The target is a putative pterin-4-alpha-carbinolamine dehydratase from Pseudomonadaceae: MSDAQPSQVQAAAAEESRVSDEELTTLLEQIPDWNIRVRNGVKQLEKVYGFKDFKQALNFVNAVGGMAEKANHHPALLLEWGQVTVTWWSHEIKGLHPRDFQLASRTDELSK

The starting binder is a nanobody (VHH): QVQLQESGGGLVQAGGSLRLSCAASERTIEDFIIGWFRQGPGKEREFAAAIDLVLNKLYYADSVKGRFTISRDNDKNTVYLQMNSLKPDDTAVYYCAAGQSNRRPYYRRVDAYDYWGQGTQVTVSS

Modelled complex:
């Protein structure tokens, strides 16, 4: 195939793989406590979890990290004393994919 | 941390129009819900209109539907409220407010919004 540049093919595929605004409305209802952040034009799912101390926050980070490794899909994790910020998005498509919503929901399950 | 400043209020005759601006600073507003609330003399602060800047959805109170139009200018980090066919009952201090996207189901509620402007007076004379 020489009818399109590889980067143009990858960009078109990434756009088609990202959730649409219509899909976003429905998927957000499944994870109502998660926020959409937009960083450098990239939509991301983000939630801040509170804990009583650093040890509990660290344990949560490790649980989320383990889940992410098993799923072969990885979030950003910001660990602070008594607080963890979890951010899910799909790097390869520079946006949100349905799997990000599934993993956000599983992250909530780990916080219980 | 976003700072909001309303402008565009003033005195107008019934049937007239005004455009309010809600300019934001310190942070872009593209992932917020921006609401307009108003407080008339002796009344509680009430919902007028909102825009969900992530989903591009607009909401209006029944009392202003068809007369007010909310819009955005992303380049200026600003939301507008175009108010047409103004009535004396529209006399109020108008506030803009910003809330996180997870408060979307509660866009009519004052407590869904974390950041507030200082307000701008709109007075509609008969």
């Amino acid at each position: 195939m020489s009818d399109a540049q590889p980067s143009q093919v990858q960009a078109a595929a990434a756009e088609e793989s990202r959730v649409s605004d219509e899909e976003l409305t429905t998927l957000l209802e499944q994870i109502p406590d998660w926020n959409i952040r937009v960083r450098n034009g990239v939509k991301q799912l983000e939630k801040v979890y509170g804990f009583k101390d650093f040890k509990q926050a660290l344990n949560f980070v490790n649980a989320v990290g383990g889940m992410a490794e098993k799923a072969n899909h990885h979030p950003a994790l910001l660990l602070e004393w008594g607080q963890v910020t979890v951010t899910w998005w799909s790097h390869e498509i520079k946006g949100l994919h349905p799997r990000d919503f599934q993993l956000a929901s599983r992250t909530d399950e780990l916080s219980k | 941390q976003v700072q909001l400043q309303e402008s565009g209020g003033g005195l107008v005759q019934a049937g007239g129009s005004l455009r309010l601006s809600c300019a934001a600073s310190e942070r872009t507003i593209e992932d917020f819900i921006i609401g307009w609330f108003r407080q008339g003399p002796g009344k509680e602060r009430e919902f007028a209109a909102a825009i969900d800047l992530v989903l591009n959805k607009l909401y209006y109170a029944d009392s202003v539907k068809g007369r007010f139009t909310i819009s955005r200018d992303n380049d200026k980090n600003t939301v507008y409220l175009q108010m047409n066919s103004l009535k004396p009952d529209d006399t109020a201090v108008y506030y803009c407010a910003a809330g996180q996207s997870n408060r979307r189901p509660y866009y009519r509620r004052v407590d869904a919004y974390d950041y507030w402007g200082q307000g701008t007076q709109v007075t509609v004379s008969s």

The site on the target comprises helical residues Asp21, Leu24, Thr25 and Leu28, loop residues Pro32, Asp33 and Trp34, and strand residues Asn35 to Val38 and Lys43. Numbering runs sequentially along each chain, with no antibody scheme. All structures and binding effects here come from a predictive model, not from bench experiments. Each candidate is compared with the working design, the best so far.

## Candidate 1: CDR1 position 31

Asp31→Leu gives a far poorer predicted binder. Asp31 forms a salt bridge with target Arg37, hydrogen bonds to the backbone of target Val38 and lies against both. Leucine's side chain can make neither polar interaction, which probably explains why no reliable pose emerges.

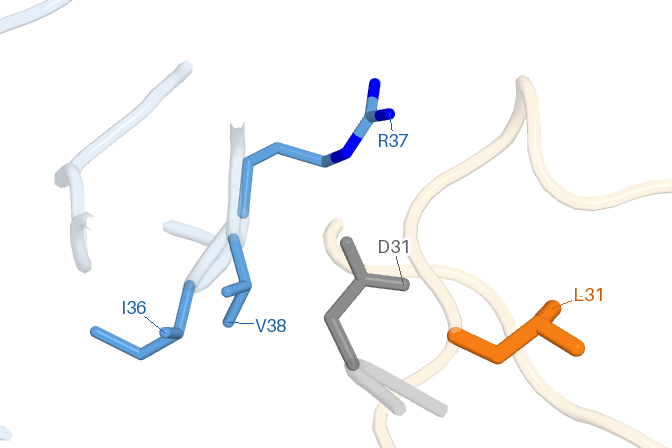
Asp31→Leu overlaid on the earlier pose, with the old side chain gray, the new one orange and target Ile36, Arg37 and Val38 blue. Throughout, dashed lines are the polar contacts of just the one model drawn; a bond that most other predictions lack is treated as absent in the text.

## Candidate 2: CDR3 position 102

Asn102→Asp underperforms badly in silico, and its placement is uncertain. Asn102 rests against target Asp33 and Asn35, hydrogen bonding to the backbone of Asp33 and, through its own backbone, to Asn35. Aspartate keeps the shape but loses the amide donor and brings negative charge toward target Asp33. Either could be responsible.

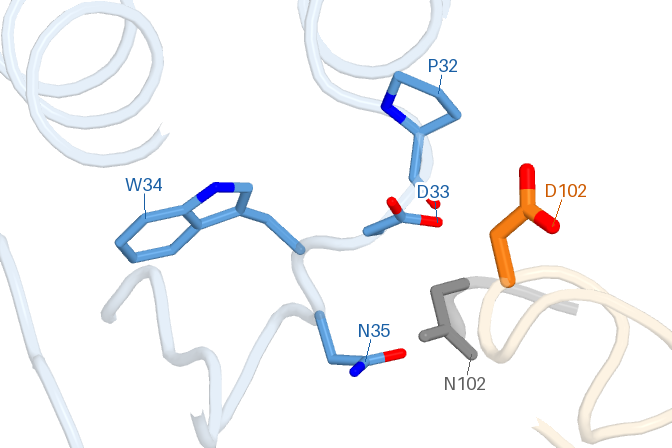
Asn102→Asp beside target Pro32, Asp33, Trp34 and Asn35.

## Candidate 3: CDR1 position 27

With Arg27→Val, the nanobody is a much poorer predicted binder. Arg27 sits near target Arg37, so removing a positive charge might be expected to ease repulsion. Instead the model cannot settle on a binding mode, a result this contact does not explain.

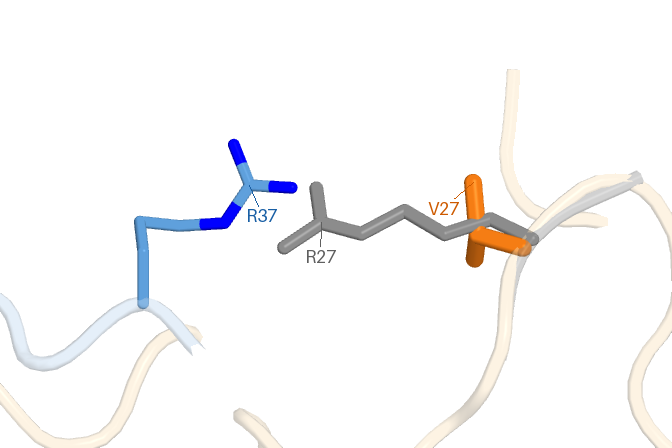
Arg27→Val overlaid on the earlier pose near target Arg37.

## Candidate 4: CDR1 position 27

Arg27→Trp heavily underperforms in silico. An indole ring could in principle stack against target Arg37, replacing like charges with a cation–π interaction, but no trustworthy complex appears to support that idea.

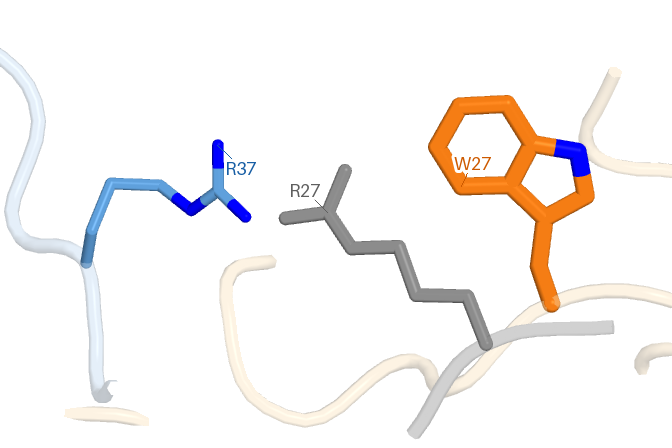
Arg27→Trp near target Arg37.

## Candidate 5: CDR1 position 27

Arg27→Tyr is also a far poorer predicted binder, with no dependable pose. Tyrosine offers target Arg37 a smaller ring and a hydroxyl, to no avail. Arginine's long, flexible, polar side chain may suit this spot in a way that valine and the aromatics do not.

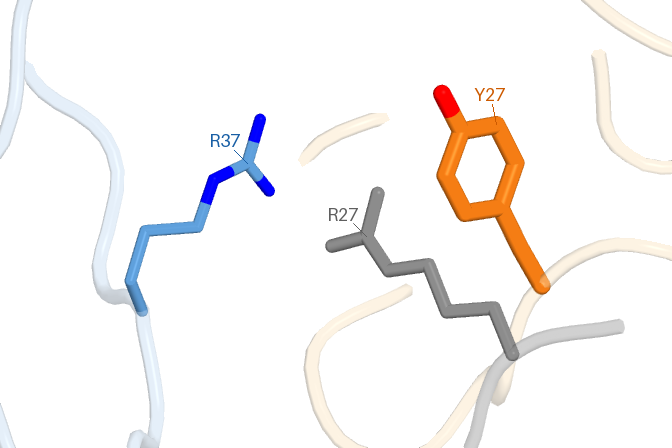
Arg27→Tyr near target Arg37.

## Candidate 6: CDR2 position 54

Val54→Asp underperforms by a wide margin in silico. Val54 makes a hydrophobic contact with target Ile36, whereas the variant has no convincing placement. A carboxylate is costly to strip of water, and an isoleucine side chain offers it nothing in return.

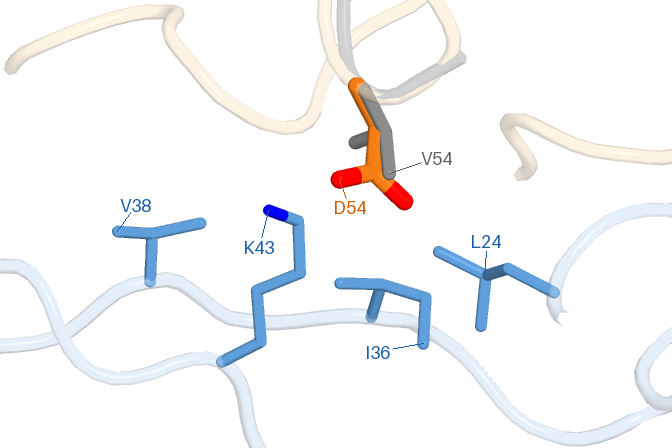
Val54→Asp overlaid on the earlier pose among target Leu24, Ile36, Val38 and Lys43.

## Candidate 7: CDR1 position 31

Asp31→Val makes a much poorer predicted binder, without a reliable pose. Valine is closer to aspartate in size than leucine is, yet it too cannot pair with target Arg37 or the backbone of target Val38. That points to lost polar chemistry more than to bulk.

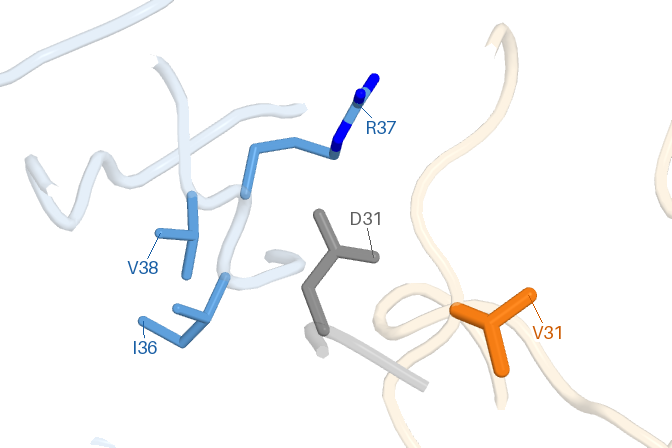
Asp31→Val overlaid on the earlier pose beside target Ile36, Arg37 and Val38.

## Candidate 8: CDR3 position 104

Arg104→Ser sharply underperforms in silico. Arg104 only grazes target Leu28, yet with serine the binding mode becomes uncertain. So light a contact does not account for a loss this large.

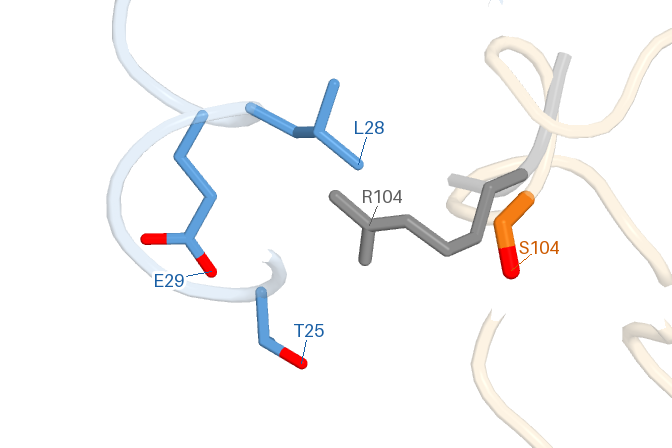
Arg104→Ser overlaid on the earlier pose near target Thr25, Leu28 and Glu29.

## Candidate 9: CDR3 position 99

Gly99→Ala is a better predicted binder and joins the working design. Neither glycine nor alanine consistently touches the target, but elsewhere the binder's Arg27 now lies against target Arg37. Alanine allows fewer backbone conformations than glycine, so it may steady the base of CDR3, just ahead of the binding residues Gln100, Ser101 and Asn102.

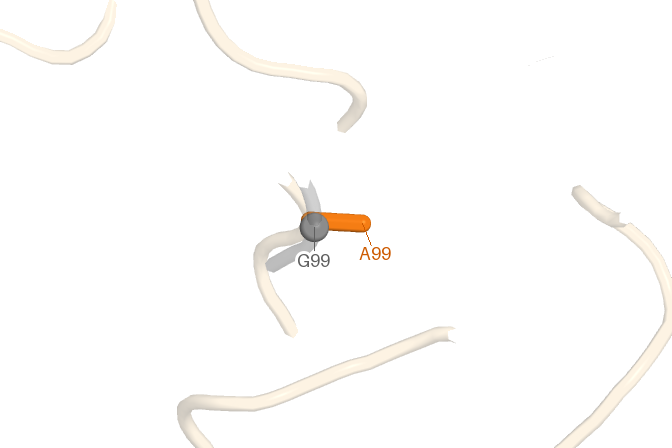
Gly99→Ala, with no target residue close enough to draw.

## Candidate 10: CDR3 position 104

Arg104→Ser, now on the Ala99 background, is a far poorer predicted binder. Arginine again gives up only a glancing contact with target Leu28, and again no credible pose remains. The repeat suggests an indirect role, perhaps in shaping CDR3 or in long-range attraction to the target's acidic residues.

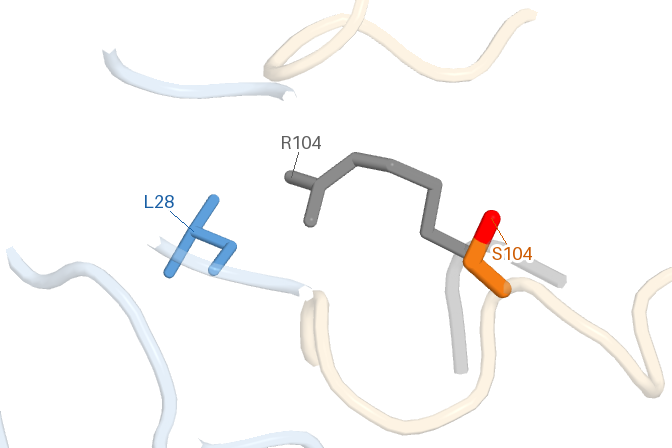
Arg104→Ser near target Leu28.

## Candidate 11: CDR2 position 55

Leu55→Ile underperforms in silico. Both side chains nestle against target Leu24, but the variant lacks a backbone hydrogen bond that the working design makes between its Ser101 and target Asn35. Isoleucine branches closer to the backbone, and that different shape may shift the nanobody enough to disturb CDR3.

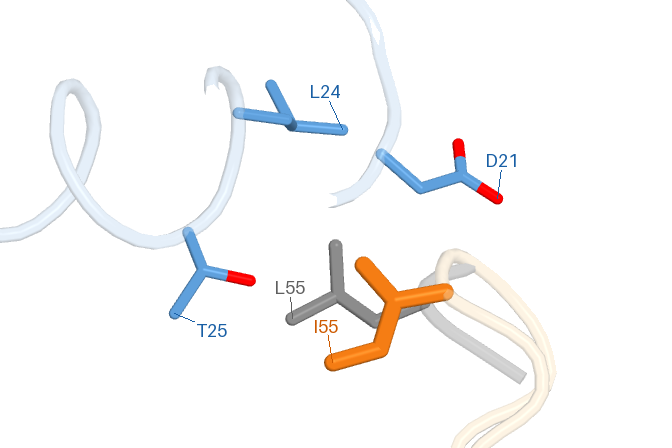
Leu55→Ile beside target Asp21, Leu24 and Thr25.

## Candidate 12: CDR2 position 56

Asn56→Ile yields a much poorer predicted binder. Asn56 just brushes target Asp21, and isoleucine makes no lasting contact. A polar amide plausibly suits an acidic neighbor or the CDR2 turn better, though the contacts alone do not explain the size of the drop.

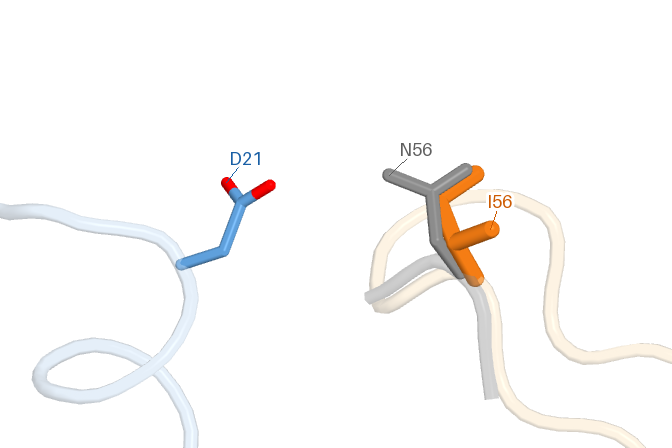
Asn56→Ile near target Asp21.

## Candidate 13: CDR2 position 55

Leu55→Tyr underperforms severely in silico, leaving the pose unresolved. Leucine's fit against target Leu24 is traded for a larger, rigid ring that may not have room beside the helix. Together with isoleucine, this suggests that the position selects for shape as well as hydrophobicity.

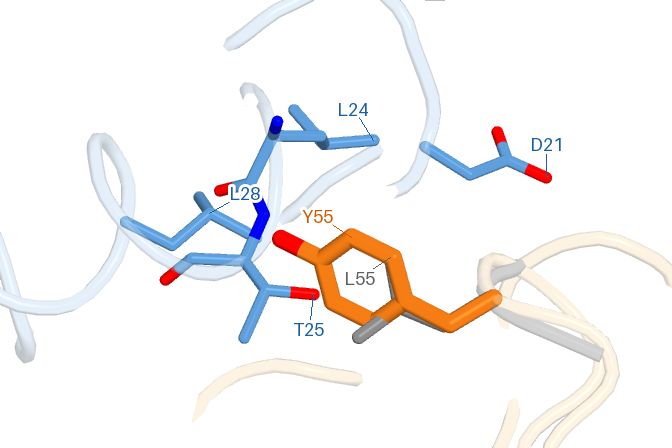
Leu55→Tyr overlaid on the earlier pose beside target Asp21, Leu24, Thr25 and Leu28.

## Candidate 14: CDR2 position 54

Val54→Ala produces a far poorer predicted binder that the model cannot place reliably. Alanine stays nonpolar but lacks the branches valine presents to target Ile36. Avoiding charge is apparently not enough here, and the side chain probably has to fill the space too.

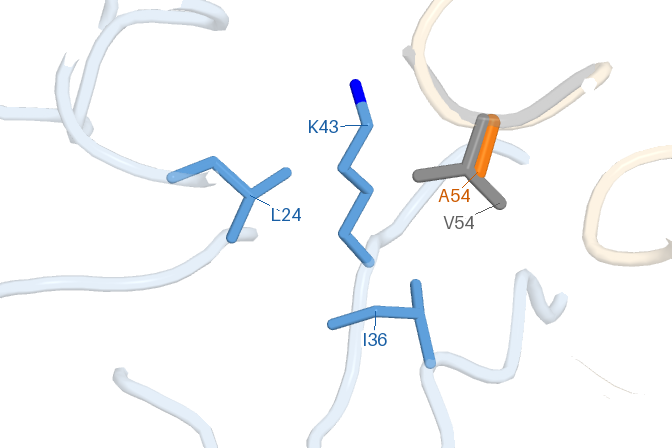
Val54→Ala overlaid on the earlier pose near target Leu24, Ile36 and Lys43.

## Candidate 15: CDR3 position 101

Ser101→Asn outperforms the working design in silico and is carried forward alongside Ala99. Like serine, asparagine hydrogen bonds to the backbone of target Ile36 and uses its own backbone to bond with target Asn35. It also packs against both residues, while the binder's Leu55 picks up a contact with target Thr25. The larger polar side chain seems to tighten the fit without sacrificing either bond.

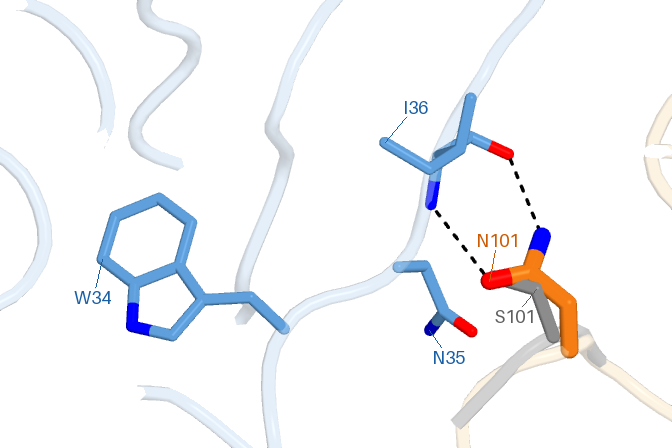
Ser101→Asn beside target Trp34, Asn35 and Ile36.

## Candidate 16: CDR3 position 101

Asn101→Ala is a much poorer predicted binder, with no well-defined pose. A methyl group cannot hydrogen bond to the backbone of target Ile36, and it offers less surface to that residue and target Asn35. Since the similarly small serine supports a modelled complex, the missing polar group is the likelier cause.

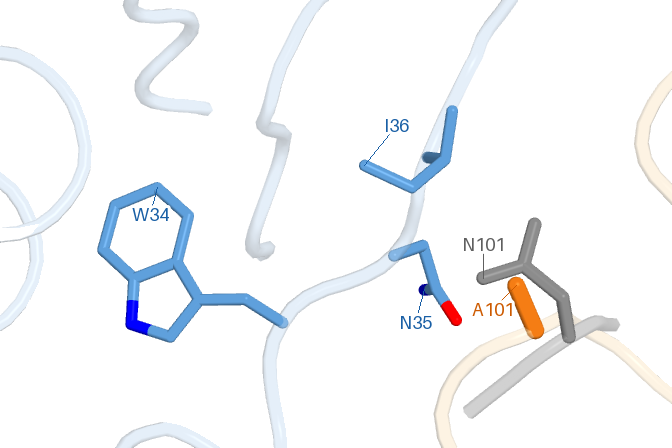
Asn101→Ala beside target Trp34, Asn35 and Ile36.

## Candidate 17: CDR1 position 32

Phe32→Leu performs about the same in silico and is not adopted. Neither residue makes a steady target contact, and leucine may be hydrophobic enough to fill phenylalanine's role within the nanobody. The packing between the binder's Arg27 and target Arg37 disappears at no evident cost, so it is unlikely to be the main benefit of Ala99.

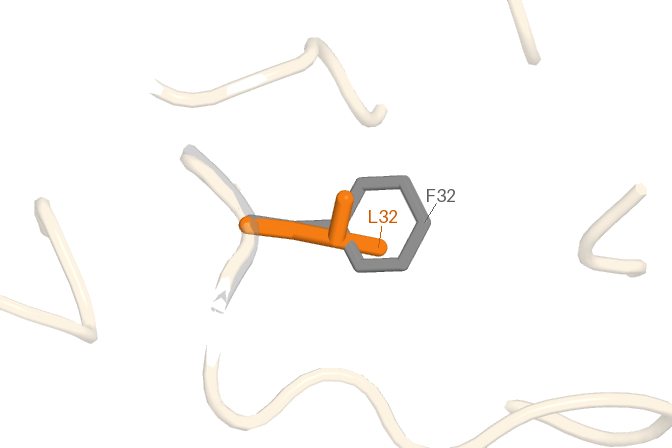
Phe32→Leu, with no target residue close enough to draw.

## Candidate 18: CDR2 position 54

Val54→Tyr greatly underperforms in silico, and no secure binding mode is found. Tyrosine probably overfills the space valine occupies against target Ile36. With charged, smaller and larger replacements all faring badly, the spot appears to need a compact hydrophobic group of about valine's size.

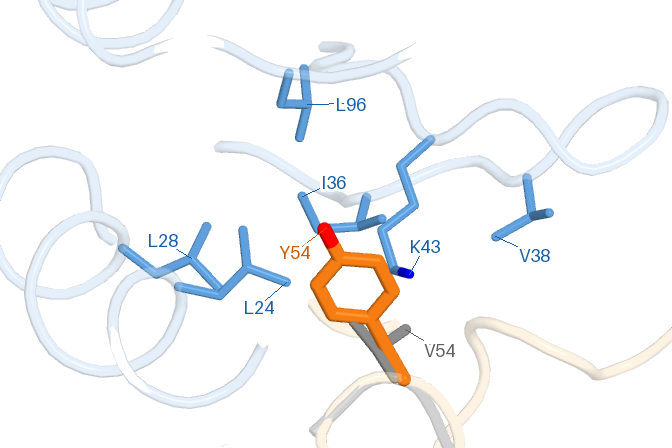
Val54→Tyr overlaid on the earlier pose among target Leu24, Leu28, Ile36, Val38, Lys43 and Leu96.

## Candidate 19: CDR1 position 27

Arg27→Ser is a poorer predicted binder. Serine removes both the like-charge pairing and the packing with target Arg37, and makes no regular contact of its own. The loss is milder than with valine or the aromatics, perhaps because serine is polar, although those were made on the starting design. Why arginine is preferred remains unclear.

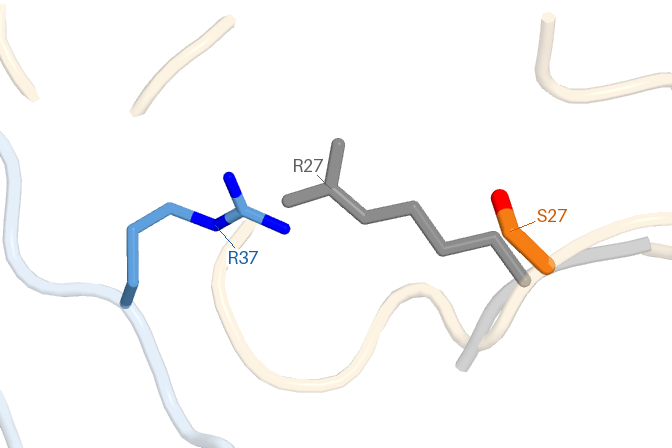
Arg27→Ser near target Arg37.

## The resulting design

The best design overall carries Gly99→Ala/Ser101→Asn and is a far better predicted binder than the start, with a moderately confident interface.

Its sequence is: QVQLQESGGGLVQAGGSLRLSCAASERTIEDFIIGWFRQGPGKEREFAAAIDLVLNKLYYADSVKGRFTISRDNDKNTVYLQMNSLKPDDTAVYYCAAAQNNRRPYYRRVDAYDYWGQGTQVTVSS

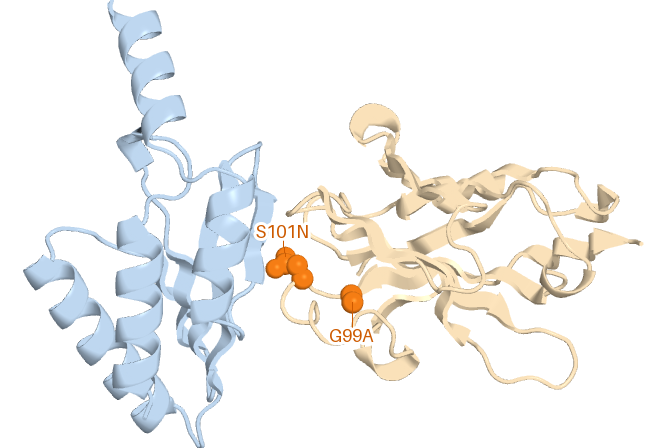
The final complex, with the target pale blue, the binder pale orange and the side chains that differ from the start as orange spheres.

## What this target wants

The predictions favor polar recognition along the target's Asp33 to Val38 stretch. On the binder, that means an acidic Asp31 for target Arg37 and the Val38 backbone, and neutral amides at 101 and 102 for target Asp33, Asn35 and Ile36. The binder's Glu30 and Gln100 also touch target Val38 and Asn35, respectively, but their preferences are untested.

Alongside this, the predictions favor closely fitted aliphatic residues in CDR2, with Val54 on target Ile36 and Leu55 on target Leu24 and Thr25. Behind the interface, alanine is preferred to glycine at binder position 99, while position 32 accepts phenylalanine or leucine.

The computed results argue against hydrophobic replacements at binder position 31, alanine at 101, negative charge at 54 or 102, and resizing or reshaping 54 and 55. They also favor keeping the binder's Arg27, Asn56 and Arg104, even though their contacts look marginal or unfavorable.